The target is an Arm DNA-binding domain-containing protein from Aliarcobacter butzleri, possibly just one domain of it: MASINILKDIQIKQAKPKDKNYSFNDGGGLRLKVTPGGNKIWEFYYTFNGKRRETTFKSYPIVTLENARIKRDEFLDLLAKGIDPISKNKEIKQEQLIDAQGMFLNVANE

Our starting nanobody, numbered sequentially along its chain, is: QVQLVESGGGLVQAEGSLRLSCLVSGDIFFFLQMGWYRQAPGKQREFVARIRLAGTIEYADSVRGRFTISKDNSKKTLYLQMGSLQPEDTAVYYCRLVSDPTYWGQGTQVTVSS

Computed backbone of the complex, before any changes:
Amino acid sequence: MASINILKDIQIKQAKPKDKNYSFNDGGGLRLKVTPGGNKIWEFYYTFNGKRRETTFKSYPIVTLENARIKRDEFLDLLAKGIDPISKNKEIKQEQLIDAQGMFLNVANE
Amino acid sequence: QVQLVESGGGLVQAEGSLRLSCLVSGDIFFFLQMGWYRQAPGKQREFVARIRLAGTIEYADSVRGRFTISKDNSKKTLYLQMGSLQPEDTAVYYCRLVSDPTYWGQGTQVTVSS
């Protein structure tokens, strides 16, 4: 099994900005980018159908190390099933929003 | 903003059944994972059951075949149907919803008498 969960929270807290972007790997395609402005942004990198793809998981500390890892693991599960995580995540988010809006509208009209 | 309220706990004899509910309040019902955890006195909180992002359901080995997790999006409610309860299932049961951030309920006590 390839190494995952490499980062420790203390490393993230102590990371300081540099003149250019730099990144820490956590494994499994999860990285934390540190910008010159001091922002710490979760990124997920993967290959699907021979093409490299990337997406962001938003910023530390709003998205904690634990939650970034959960997002990565959900995306890796989709990849193991032959499903593009970016495409599937958009589909699921839209379905959940439609369900909530429909339920709200039905309650309001009664 | 988002609040979780568990209900359905109580005292039940061994081999009995209970159904736990977790009502989610808030404007949007969007989660990466939805699940149940439990904590017995003097023990660490442990995983019980979850629904993953794509709908896959996972159970701890200790409850597989006895517990069933489900959800009803129209009622904003997550359920745990617990059957064949044993004294070892005695714990405070917590609802967990993983989003940005992760949300936990206050817990509901389940006590299984021998």

All the structures here are models, and every verdict on binding is a prediction from a computed interface score, not a measurement.

We begin with Leu32→Thr/Asp100→Lys. In CDR1, Leu32 rests against target Lys71; in CDR3, Asp100 forms salt bridges with target Lys58 and Lys71. The pair is predicted to be very harmful, and the complex cannot be modelled reliably. Putting a positive charge between lysines is a likely cause, though threonine also offers less hydrophobic surface.

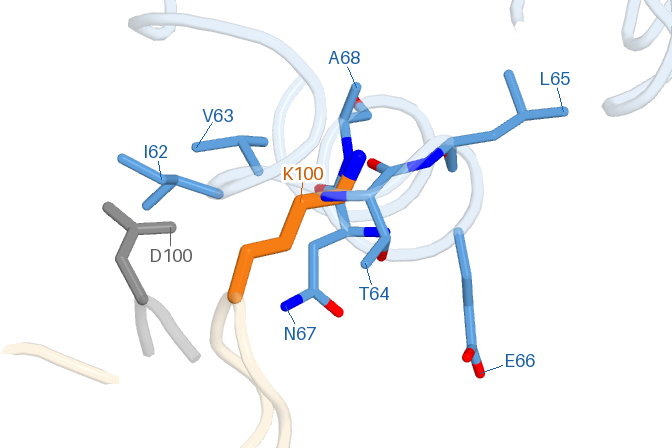
Asp100→Lys is overlaid on the earlier pose near target Val63, Glu66 and Asn67, with the old side chain gray, the new orange and the target blue. In every panel, a dashed line is a polar contact in that particular model; the text follows the consensus of the predictions, so the two can differ.

Now take Phe30→Glu/Gln33→Lys, both in CDR1. Phe30 leans on target Lys93, while Gln33 touches target Ile70 and hydrogen-bonds to target Glu74. The modelled interaction gets weaker, and the placement is uncertain. Both new charges look complementary on paper, so perhaps they fail to make up for the lost packing.

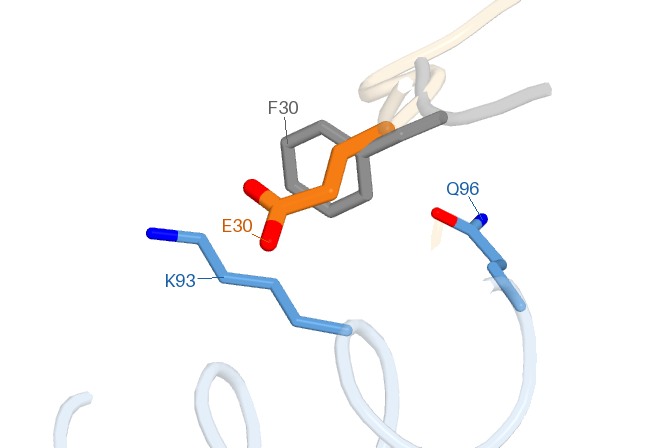
Phe30→Glu, overlaid on the earlier pose, lies near target Lys93 and Gln96.

Next comes Leu53→Val/Arg96→Lys. Leu53, in CDR2, contacts target Glu74 and Ile92, its backbone bonding to the glutamate; Arg96, in CDR3, pairs with target Glu66. By the score, this mutant is far inferior. No dependable binding mode emerges, perhaps because these similar side chains have less reach.

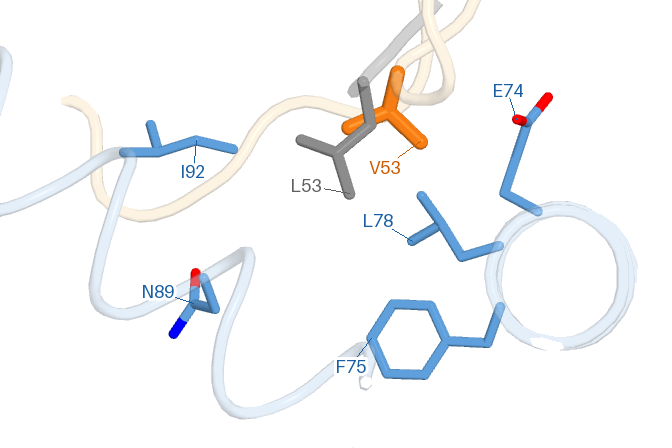
Leu53→Val appears with target Glu74, Phe75, Leu78 and Ile92.

Consider Ser99→Asn/Pro101→Asp in CDR3. The backbone of Ser99 hydrogen-bonds to target Asn67, which Pro101 only grazes. The modelled interaction gets much stronger, and this mutant replaces the start as the working design. Asn99 has no lasting contact and Asp101 merely brushes target Ile62 and Asn67, but the Asp100 backbone now bonds to that asparagine. The pair may help by letting the loop settle differently.

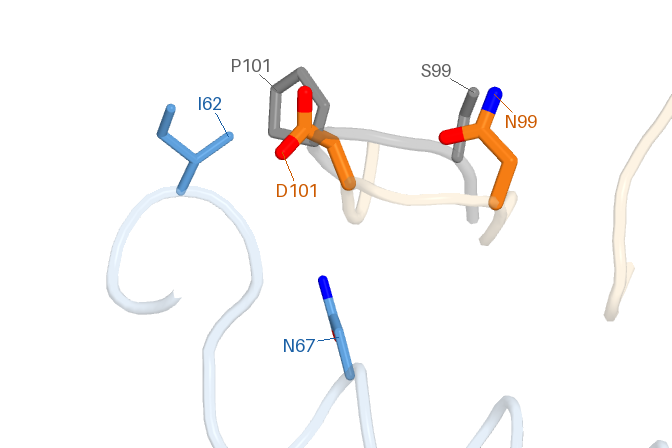
Ser99→Asn/Pro101→Asp is shown beside target Ile62 and Asn67.

Back in CDR1, we try Phe29→Gly/Phe30→Leu. In the working design, Phe29 bonds through its backbone to target Gln96, and Phe30 lies against target Ile92. The pair is predicted to be harmless, with no clear gain, and is not kept. Both contacts survive, and binder Leu32 now reaches target Ile70. Apparently neither ring is essential.

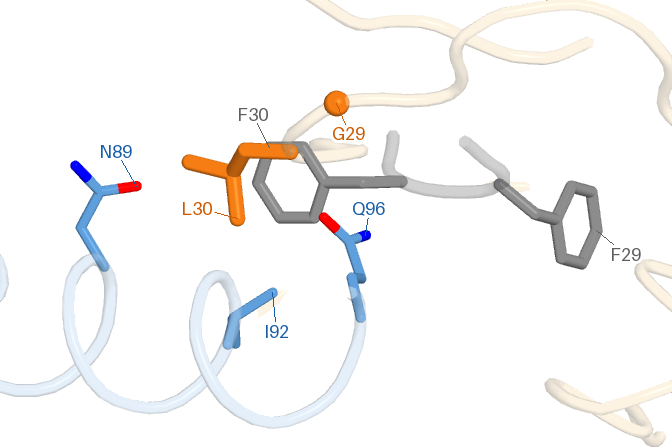
Phe29→Gly/Phe30→Leu is drawn with target Asn89, Ile92 and Gln96.

With Asp100→Ser/Thr102→Val, we return to CDR3. Asp100 sits against target Lys58 and Val63, pairing with the lysine and bonding through its backbone to target Asn67; Thr102 also hydrogen-bonds to that asparagine. The modelled interaction gets much weaker, with no trustworthy placement. Losing the charge, the threonine hydroxyl or both could be responsible.

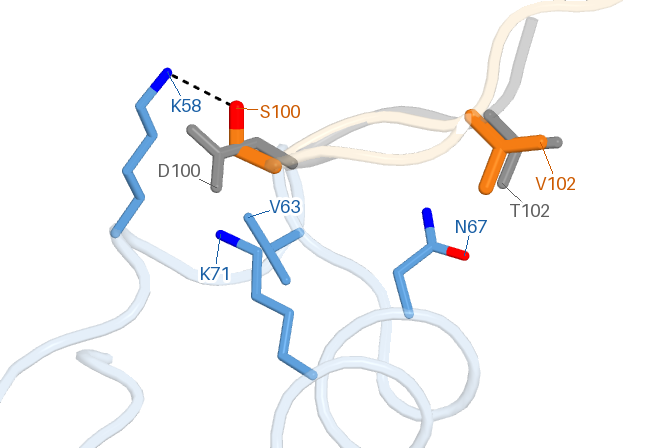
Asp100→Ser/Thr102→Val appears among target Lys58, Val63, Asn67 and Lys71.

We revisit CDR1 with Phe29→Gly/Phe30→Leu/Phe31→Val. Phe29 and Phe30 meet target Gln96 and Ile92, while Phe31 has no persistent partner. This mutant is superior by the score and becomes the working design. Gly29 and Leu30 preserve those contacts, Val31 makes no stable one, and the nanobody shifts. Since the other replacements were neutral together, Val31 makes the difference in this setting, perhaps by letting a less bulky loop sit better.

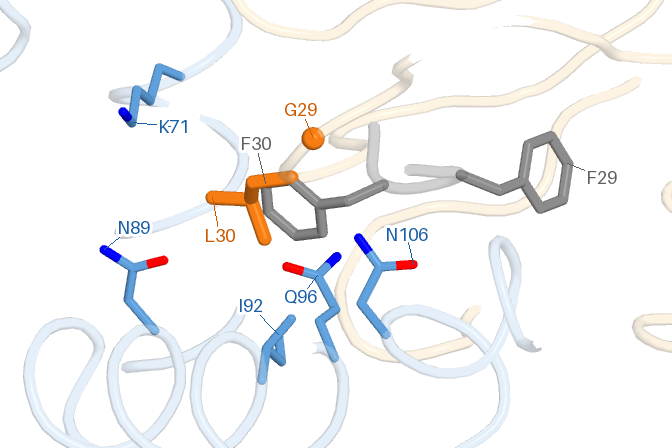
The Phe29→Gly/Phe30→Leu replacements are shown with target Lys71, Ile92 and Gln96.

What about Gly29→Asn/Leu30→Glu/Val31→Gln? Gly29 supplies the backbone bond to target Gln96, Leu30 covers target Ile92, and Val31 has no regular contact. The set is predicted to be harmful. The nanobody moves, neither Asn29 nor Gln31 finds a steady partner, and Glu30 only skims target Asn89, Ile92 and Lys93. A polar loop probably suits that isoleucine poorly.

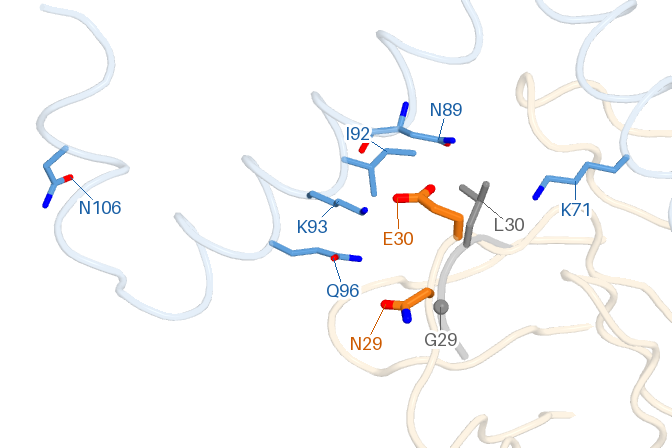
Gly29→Asn/Leu30→Glu is drawn near target Asn89, Ile92, Lys93 and Gln96.

Our next mutant is Ala54→Gly/Asp100→Tyr. Ala54, in CDR2, touches target Lys81, and Asp100 pairs with target Lys58 and Lys71. It is inferior by the score. In a shifted complex, Gly54 hardly reaches target Leu78 and Lys81. Tyr100 keeps the backbone bond to target Asn67 and lies against target Lys58, Ile62 and Val63, but that packing may not repay the lost salt bridges.

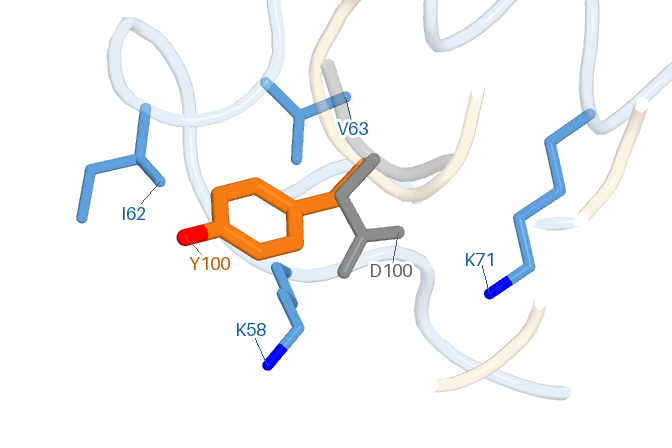
Asp100→Tyr is shown with target Lys58, Ile62, Val63 and Lys71.

Then we have Ile28→Val/Thr102→Phe. Ile28, in CDR1, has no consistent contact, whereas Thr102 hydrogen-bonds to target Asn67. The modelled interaction weakens sharply. Val28 grazes target Met103, Phe104 and Leu105. Phe102 presses against target Asn67 and Ile70 without the hydrogen bond, and binder Gln33 loses its contact with that isoleucine. The ring may be crowding a site suited to a small polar group.

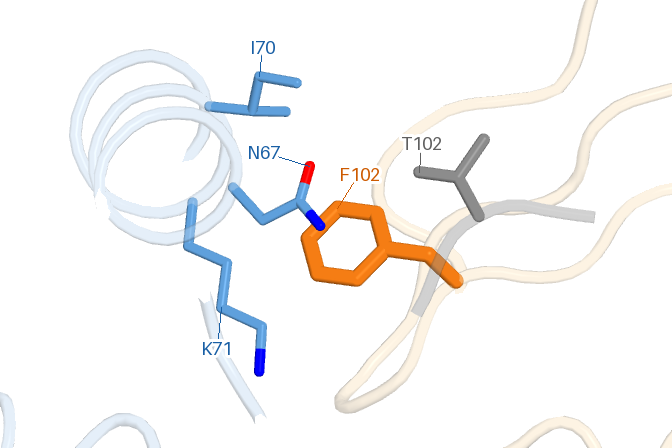
Thr102→Phe appears beside target Asn67, Ile70 and Lys71.

Now for Leu30→Phe/Val31→Ile. Leu30 rests on target Ile92, and Val31 has no steady partner. The score is essentially unchanged, so the working design stays. Phe30 contacts target Asn89 as well as Ile92, while Ile31 remains unengaged. Either hydrophobic residue seems to serve at position 30.

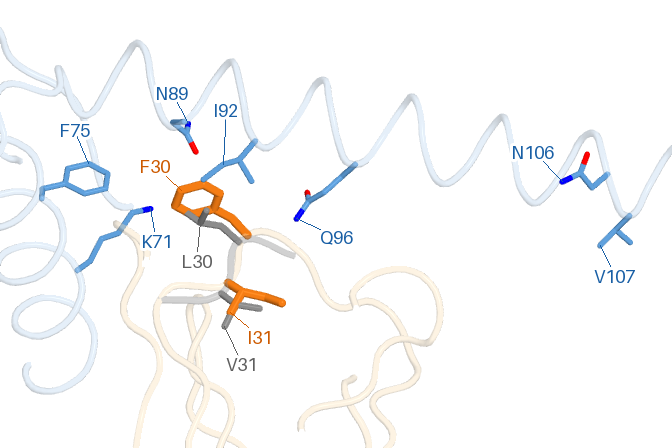
Leu30→Phe/Val31→Ile is drawn with target Phe75, Asn89 and Ile92.

Gly29→Tyr/Asp100→Tyr alters the residue whose backbone bonds to target Gln96 and the one that pairs with target Lys58 and Lys71. The prediction is that this is very harmful. Tyr29 only brushes the glutamine. Tyr100 still touches target Lys58 and bonds through its backbone to target Asn67, but has no salt bridges. Polar contacts are lost in both loops, and either loss could matter.

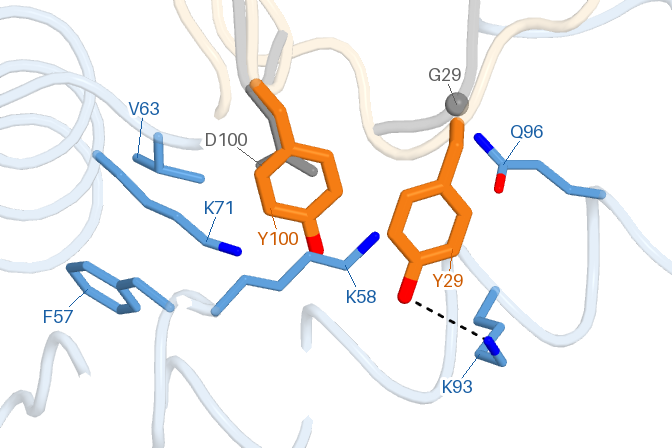
Gly29→Tyr/Asp100→Tyr is shown with target Lys58, Val63, Lys71 and Gln96.

We turn to Val31→Phe/Ala54→Gly. Val31 makes no lasting contact, and Ala54 nestles against target Lys81. The mutant proves far inferior by the score. The nanobody shifts, Phe31 skims target Gln96, and Gly54 scarcely meets target Leu78 and Lys81. Renewed bulk in CDR1 and the missing methyl group in CDR2 are both plausible causes.

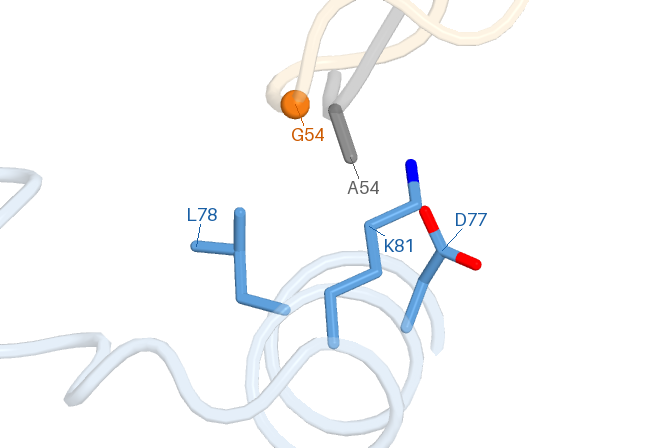
Ala54→Gly appears near target Asp77, Leu78 and Lys81.

Ala54→Tyr/Asp100→Glu enlarges both the residue touching target Lys81 and the partner of target Lys58 and Lys71. The modelled interaction becomes much weaker, and the arrangement is unreliable. Since the charge is preserved, fit is the likelier problem, though we cannot say at which position.

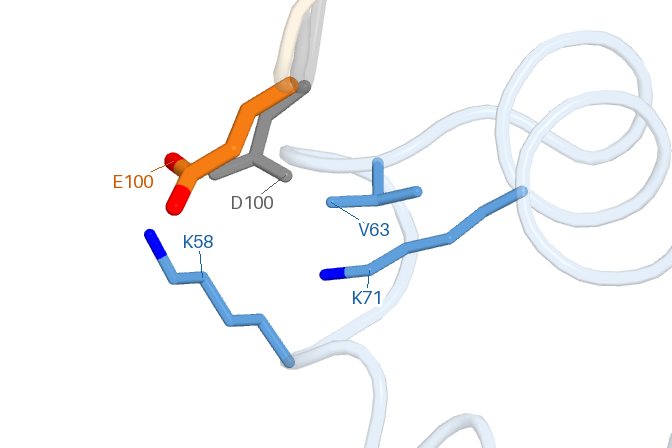
Asp100→Glu is overlaid on the earlier pose with target Lys58, Val63 and Lys71.

Next is Met34→Glu/Glu58→Asp. Met34, in CDR1, lies against target Phe104; Glu58, in CDR2, has no regular partner. The pair is predicted to be helpful, and we carry it into the working design. Neither new residue holds a stable contact with the target, so the contacts do not explain the gain.

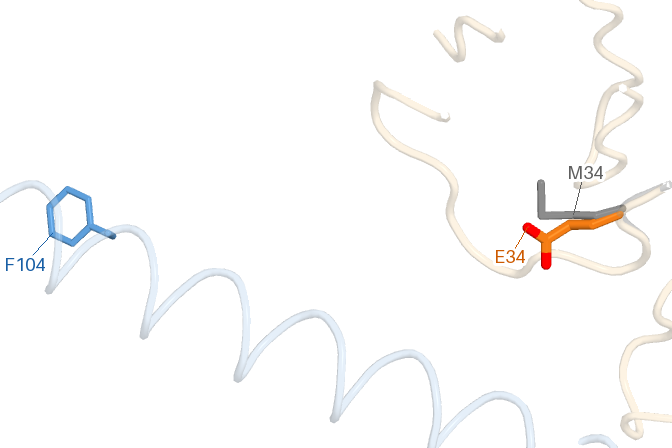
Met34→Glu is drawn with target Phe104.

Now consider Leu30→Asn/Thr102→Gly. Leu30 at this point sits against target Phe75 and Ile92, and Thr102 hydrogen-bonds to target Asn67. By the score, the result is greatly inferior. Asn30 meets target Lys93 instead, Gly102 only grazes target Asn67, and binder Leu32 loses touch with target Ile70 and Glu74. Giving up hydrophobic packing and a hydrogen bond together probably loosens the fit.

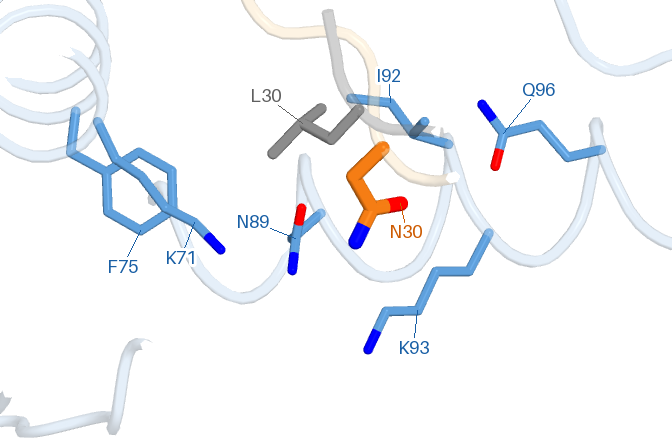
Leu30→Asn is shown among target Phe75, Ile92 and Lys93.

The best design overall therefore carries Phe29→Gly/Phe30→Leu/Phe31→Val/Met34→Glu/Glu58→Asp/Ser99→Asn/Pro101→Asp. It is far superior to the start by the score, and its interface is modelled with confidence.

Its sequence is: QVQLVESGGGLVQAEGSLRLSCLVSGDIGLVLQEGWYRQAPGKQREFVARIRLAGTIDYADSVRGRFTISKDNSKKTLYLQMGSLQPEDTAVYYCRLVNDDTYWGQGTQVTVSS

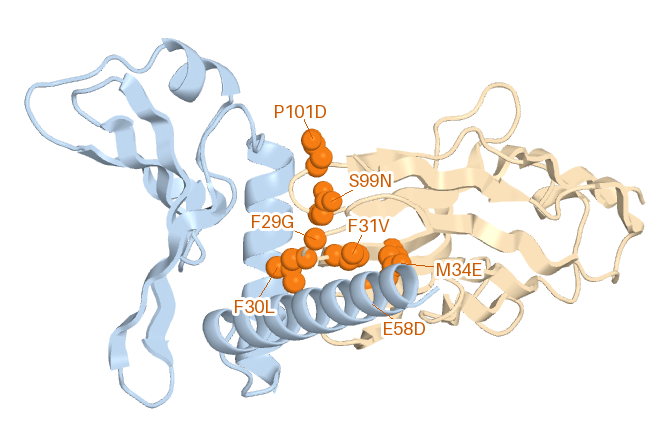
The whole final complex shows the target in pale blue, the binder in pale orange and side chains that differ from the start as orange spheres.

So what does this largely helical target surface want? At its center, the predictions favor keeping the binder's Gln33, Arg52 and Leu53 around target Glu74, supplying a hydrogen bond, a salt bridge and a backbone bond, respectively. Binder Leu32 and Val98 cover target Ile70, Leu53 reaches target Phe75 and Leu78, and the small Ala54 and hydrogen-bonding Thr56 meet target Lys81. Arg52, Thr56 and Val98 were never varied, so their case rests on modelled contacts alone.

In CDR3, the predictions favor a short acidic side chain at position 100, between target Lys58 and Lys71, and threonine at 102 for target Asn67, with Asn99 and Asp101 alongside. In CDR1, they favor Gly29 with its backbone bond to target Gln96, leucine or phenylalanine at 30 against target Ile92, and valine or isoleucine at 31.

They argue against a polar residue at binder position 30, restoring the ring at 31, glycine or tyrosine at 54, and replacing Asp100 or Thr102. Each of those losses came with other replacements, so these warnings rest on recurring patterns rather than isolated effects.